# Side-chain changes in a minibinder against a SMODS and SLOG-associating 2TM effector domain

The target, a SMODS and SLOG-associating 2TM effector domain-containing protein from Actinomycetes, presents a chemically mixed site. Aromatic and aliphatic side chains lie among serines, glutamines and aspartates, so a binder must cover nonpolar surface without leaving polar groups buried and unpaired. Every structure and binding outcome here comes from computation, not experiment.

Target sequence: MALLEIAVTTIGGALSATVGVLAGGMLTRRAQDRHWLRDRQLVAYQDLLREYATFTMILRRAHLGRTGWDYDWGAWSAALMSASLVAPISVATEIDRFGQAVQVLLDTTAVDTTTAPLSQEQFERAMAAPARAQLDLVNAMRRSMGRNQGPLSVWLGGAGGRAPHWQDGVVSPRRP

Starting binder, 63 residues: MAEEFAREYGPEAGELFRYAFRLFSRVYEKFGRHSPLSPEERRARAARAFEQFLRAFLDYLEL

All changes are in the binder, and each variant is made from and compared with the best design so far.

## K to L at position 30, P to S at 36, Q to D at 52

Binder K30 rests against target Q103 and P36 against W69, while Q52 hydrogen-bonds to target D72 and touches G74. Predicted affinity falls sharply, and no reliable complex emerges. An aspartate near target D72 might be repelled, but the three changes cannot be separated.

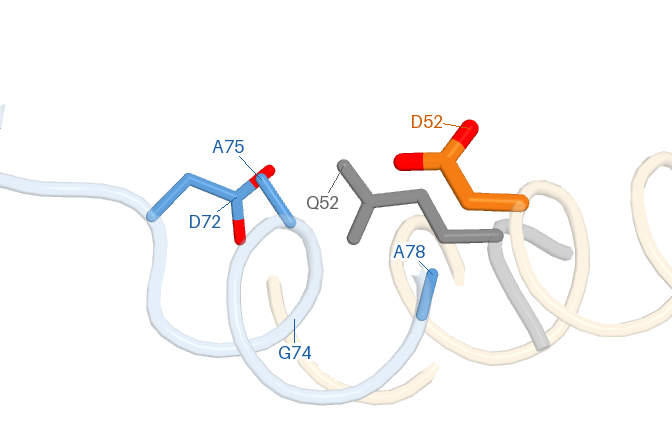
Q to D at position 52 near target D72 and G74, with the old side chain gray, the new one orange and target residues blue. Here and below, any dashes link polar atoms that lie close in one sampled model; a bond that most other predictions lack is treated as absent in the text.

## V to D at position 27

Binder V27, in the second helix, lies against target S77 and L80. Computed binding goes up, and the change is kept. In a shifted pose, the aspartate contacts target W73 and hydrogen-bonds to W76, S77 and Q103. These bonds, which a valine side chain cannot make, probably repay the cost of burying a charge.

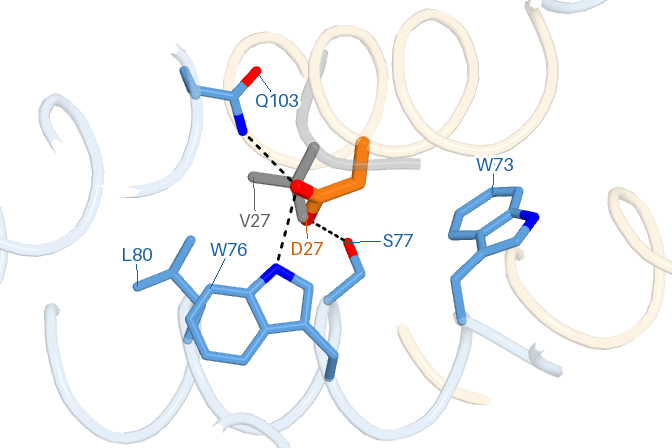
V to D at position 27, with target W76, S77 and Q103.

## Y to W at position 19, K to G at 30

Binder Y19 grazes target S84 and D96; K30 now touches target L106 and forms a salt bridge with D107. The pair is predicted to be beneficial and is carried forward. W19 settles against target S84 and L85, while G30 gives up the salt bridge. The larger ring may outweigh that loss, though neither change is tested alone.

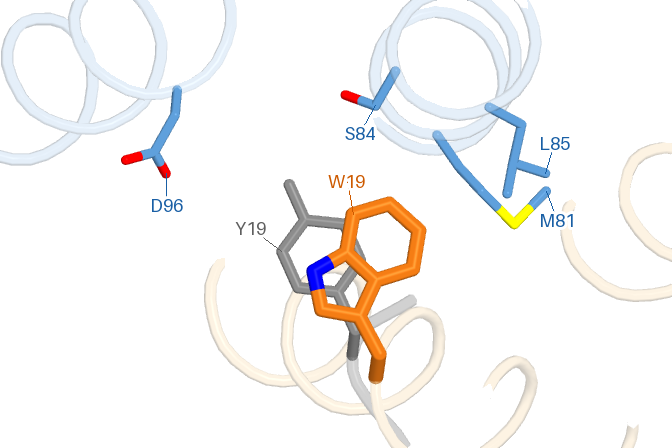
Y to W at position 19, with target S84, L85 and D96.

## R to Y at position 26, E to M at 62, L to N at 63

Binder R26 contacts target Q103, E62 brushes V21 and R30, and the terminal L63 leans on target W36. Computed binding drops steeply, leaving no dependable pose. Asparagine may cover the tryptophan less well than leucine, but any of the three could be responsible.

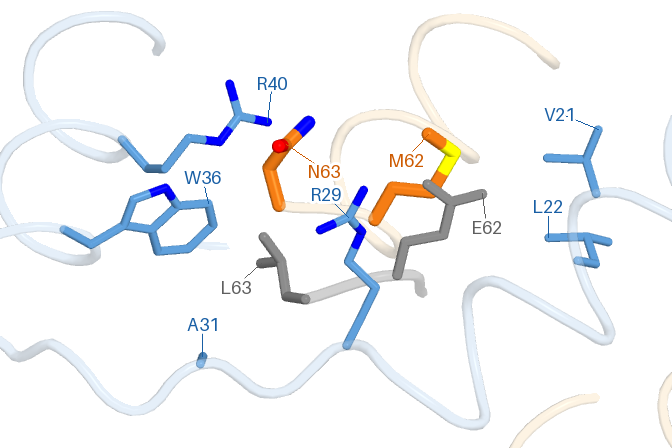
E to M at position 62 and L to N at 63, near target V21 and W36.

## F to Y at position 17, F to K at 21, F to L at 31

Binder F17 has no stable target contact, F21 covers target L3 and A7, and F31 nestles among target F55, Y71, W73, W76 and L106. The set is predicted to be strongly deleterious, and the binder cannot be placed reliably. Losing two rings from nonpolar sites is a plausible cause.

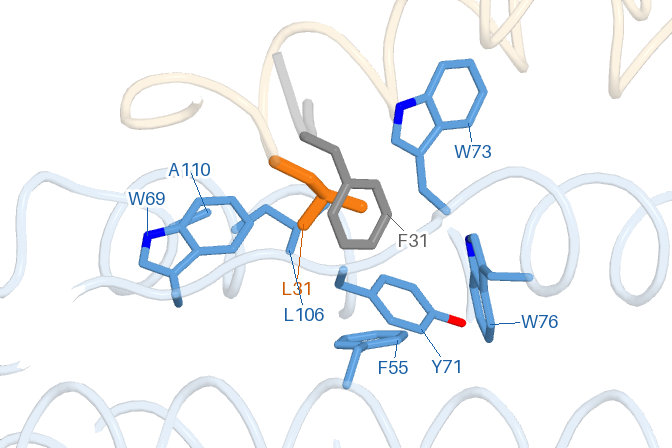
F to L at position 31, among target F55, W73 and W76.

## G to K at position 32, S to N at 35

Neither binder G32 nor S35 makes lasting contact with the target. Predicted affinity falls a long way, with no trustworthy pose. Contacts do not explain this; the changes may disturb the turn leaving the binder's second helix.

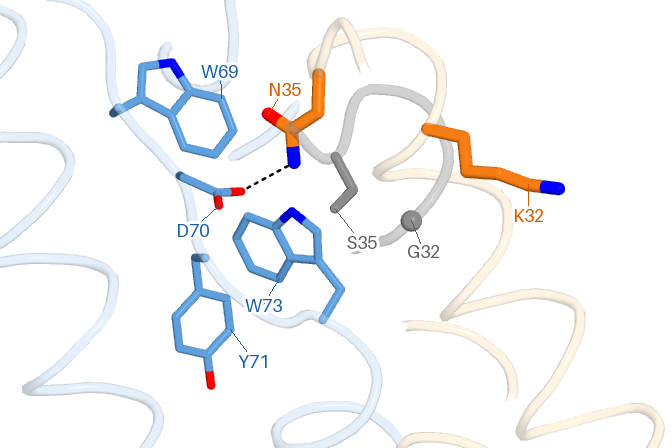
G to K at position 32 and S to N at 35, near target W69 and D70.

## A to V at position 13, Q to H at 52

Binder A13 has no regular target partner, while Q52 touches target G74 and hydrogen-bonds to the A75 backbone. The pair is predicted to be neutral and is not adopted. V13 also finds no partner, and H52 lies on target A75 and A78, apparently an even trade of hydrogen bonding for packing.

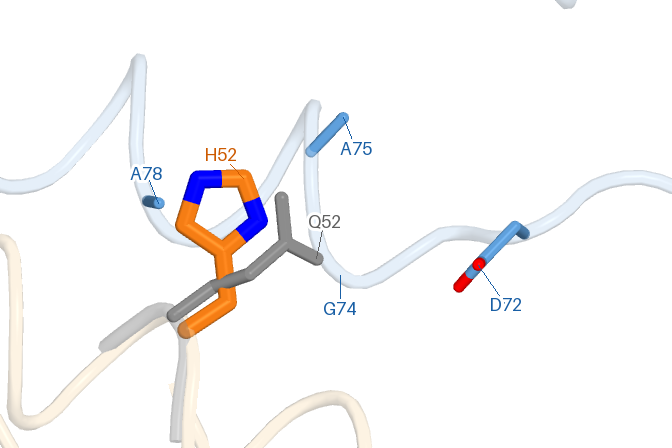
Q to H at position 52, with target G74, A75 and A78.

## F to M at position 21, L to F at 37, E to P at 62

Binder F21 sits on target L3 and A7, whereas L37 only skims target D70, and E62 skims V21 and R30. Computed binding goes far down, and no credible complex forms. Ring loss or a proline distorting the binder's last helix could each contribute.

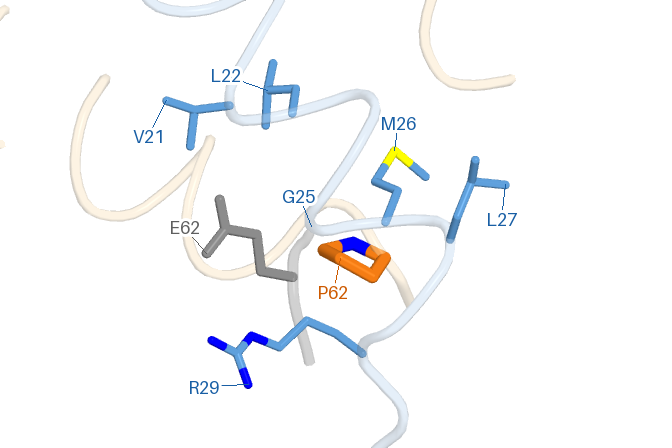
E to P at position 62, near target V21, L22 and R29.

## Y to V at position 28, F to Y at 31

Binder Y28 contacts target L3 and W73, and F31 occupies the aromatic pocket around target W76. Predicted affinity falls heavily, and the pose is unresolved. Valine may be too short, or the added hydroxyl may fit the pocket poorly.

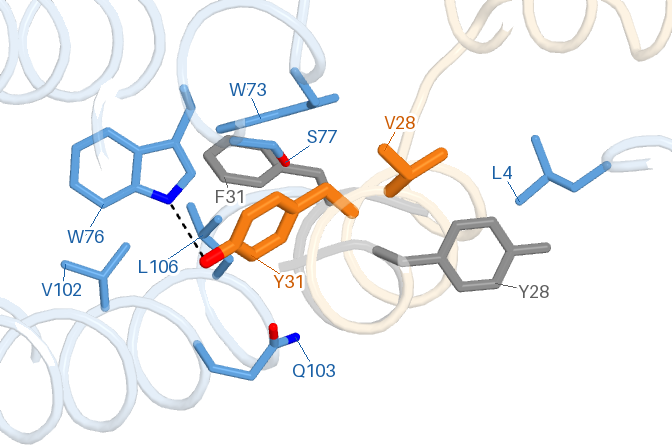
Y to V at position 28 and F to Y at 31, near target W73 and W76.

## F to L at position 31

Here the only change is to binder F31, which meets target F55, Y71, W73, W76 and L106. It is predicted to be strongly deleterious. Leucine retains W73, W76 and L106 but misses F55 and Y71, and binder F24 and D27 lose target W73. The pocket seems to need a ring's reach and flatness, beyond hydrophobicity alone.

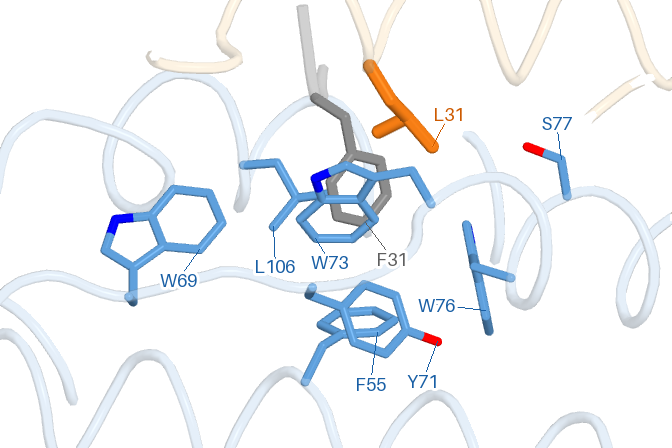
F to L at position 31, with target F55, Y71, W73, W76 and L106.

## F to H at position 24, F to Y at 53

Binder F24 lies against target L3 and W73, and F53 against M81. Computed binding goes down markedly. H24 keeps only W73; Y53 contacts target S77, A78 and M81 and hydrogen-bonds to S77, while binder F57 loses M81. The new bond apparently cannot offset making these nonpolar contacts more polar.

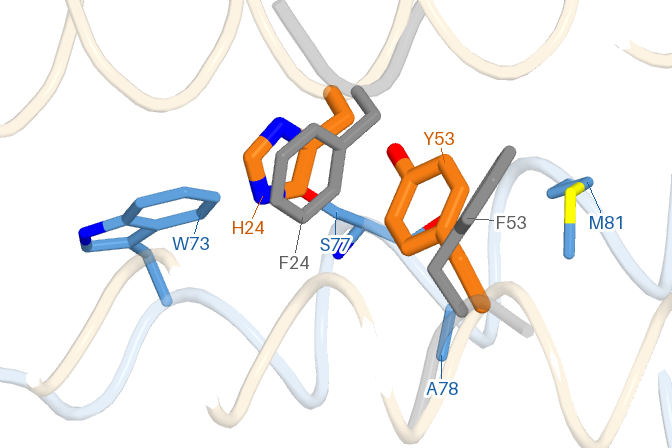
F to H at position 24 and F to Y at 53, with target W73, S77 and M81.

## F to K at position 31

Binder F31 again starts out enclosed by target aromatics and L106. Predicted affinity falls, though less than with leucine. The pose moves, and lysine runs along target W73, W76, V102 and L106, hydrogen-bonding to Q103. That bond may partly compensate for again missing F55 and Y71.

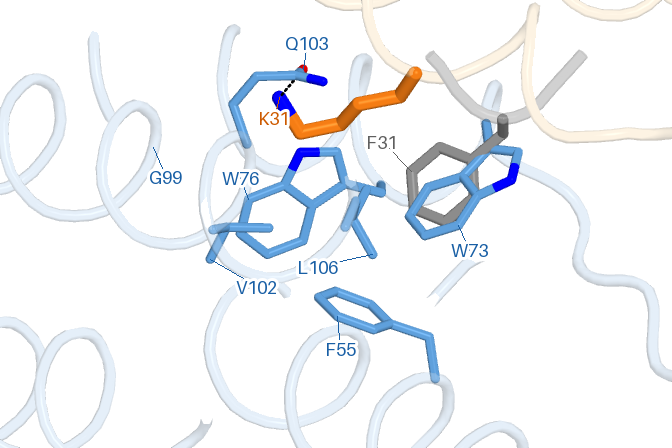
F to K at position 31, with target W76, V102 and Q103.

## L to Y at position 16, L to K at 63

Binder L16 touches target L85, and L63 touches W36. Together the changes are predicted to be highly deleterious. Y16 keeps L85 and hydrogen-bonds to the target M81 backbone, but K63 only grazes target R30 and W36. The binder shifts and its W19 leaves target S84 and L85, which may account for the loss.

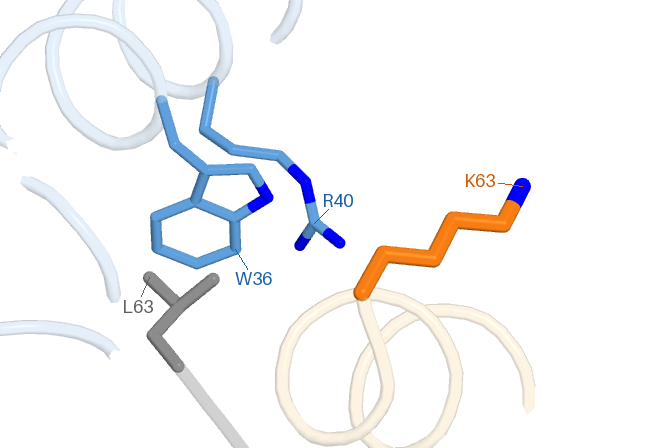
L to K at position 63, with target W36 and R40.

## A to V at position 13, H to Y at 34, Q to H at 52

Binder A13 has no steady partner, the loop residue H34 contacts target V111, and Q52 meets target G74 and A75. Computed binding goes up, and all three changes are kept. Y34 spans target W69, V111 and D112, H52 rests on A75 and A78, and V13 remains unpartnered. Because the other two changes were neutral together, the gain probably comes from tyrosine bridging two target loops.

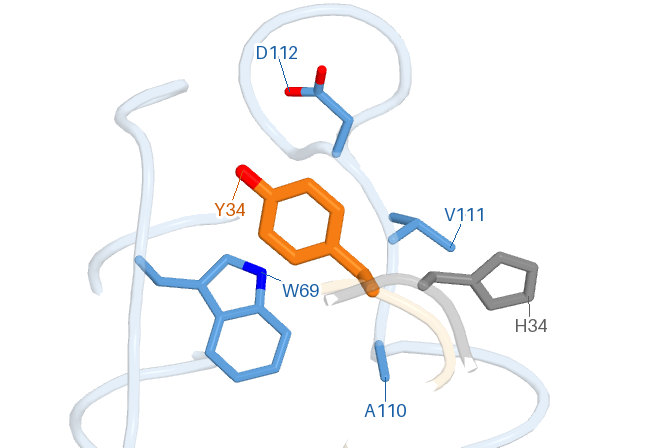
H to Y at position 34, with target W69, V111 and D112.

## G to E at position 30, G to K at 32, Y to H at 60

Binder G30 lies just within reach of target Q103, L106 and A110, G32 has no stable contact, and Y60 covers target L85 and V86. Predicted affinity drops greatly, with no reliable placement. Glutamate near target D107, a disturbed turn or reduced nonpolar coverage could each be responsible.

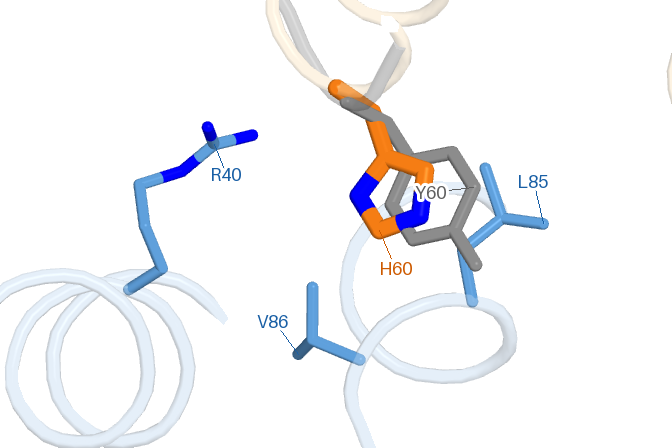
Y to H at position 60, near target L85 and V86.

## E to A at position 51, Y to H at 60

Binder E51 touches target T10, and Y60 rests on L85 and V86. Computed binding goes down substantially. The pose shifts, A51 loses T10, and H60 retains only L85. Both replacements are smaller and probably leave target surface uncovered.

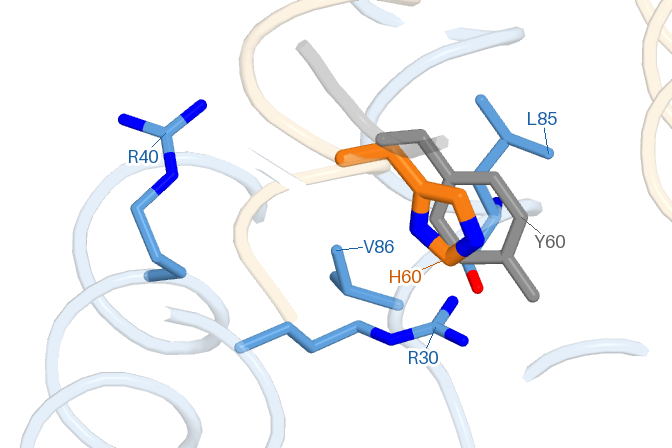
Y to H at position 60, with target R40, L85 and V86.

## E to H at position 4, R to E at 45, F to I at 53

Binder E4 brushes target L15, and F53 contacts M81. Binder R45 forms salt bridges with target D70 and D72 and hydrogen-bonds to the Y71 backbone. The combination is predicted to be severely deleterious. In an altered pose, H4 has no partner, I53 meets target S77, A78 and M81, and E45 hydrogen-bonds to W73 but sits near D70. Replacing attraction with repulsion is a likely, though unisolated, cause.

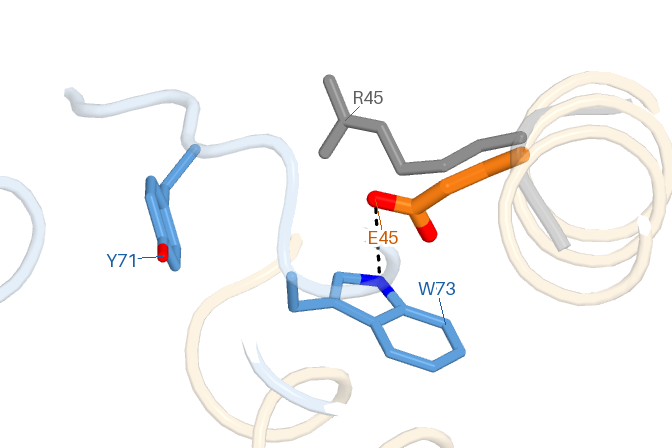
R to E at position 45, with target Y71 and W73.

## F to V at position 50

Binder F50, in the third helix, covers target A7, T10 and I11. Predicted affinity falls sharply, and no convincing pose remains. Valine is probably too small to cover this stretch of the target's first helix, and its branching also suits the binder's helix poorly.

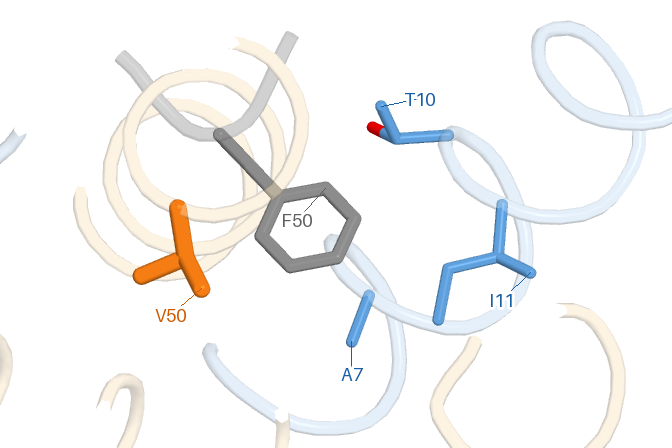
F to V at position 50, near target A7, T10 and I11.

## The final design

The best design overall carries V to D at position 27, Y to W at 19, K to G at 30, A to V at 13, H to Y at 34 and Q to H at 52. Its predicted binding is far above the starting binder's, and its interface is modelled with confidence.

Final binder: MAEEFAREYGPEVGELFRWAFRLFSRDYEGFGRYSPLSPEERRARAARAFEHFLRAFLDYLEL

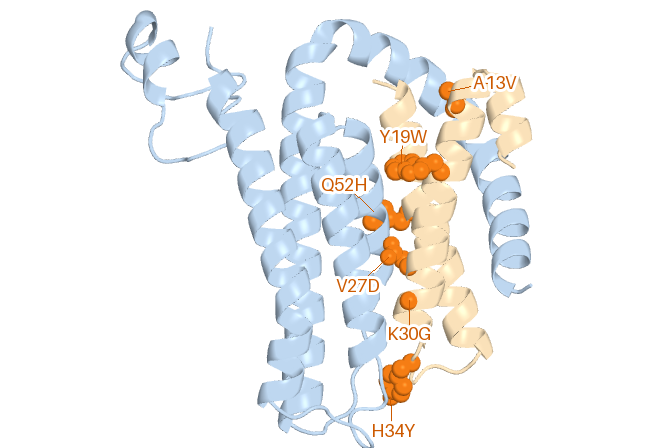
The final complex, with the target pale blue, the binder pale orange and side chains that differ from the start as orange spheres.

## What this target wants from a binder

Single changes give the clearest guidance. The predictions favor phenylalanine at binder position 31 for the target's aromatic pocket, phenylalanine at 50 over target A7, T10 and I11, and aspartate at 27 to accept hydrogen bonds from target W76, S77 and Q103. Tyrosine at 34, reaching target W69, V111 and D112, is also well supported.

Grouped changes suggest, less firmly, keeping binder W19 and Y60 around target L85, binder F21, F24 and Y28 around target L3, and binder F53 on target M81. They also favor a positive side chain at 45, facing target D70 and D72, and leucine at 63, against target W36.

The predictions disfavor shrinking the interface rings or making them more polar, placing acidic side chains beside the target's acidic loop, and altering the binder's turn at G32 and S35, even though those residues make no steady target contact.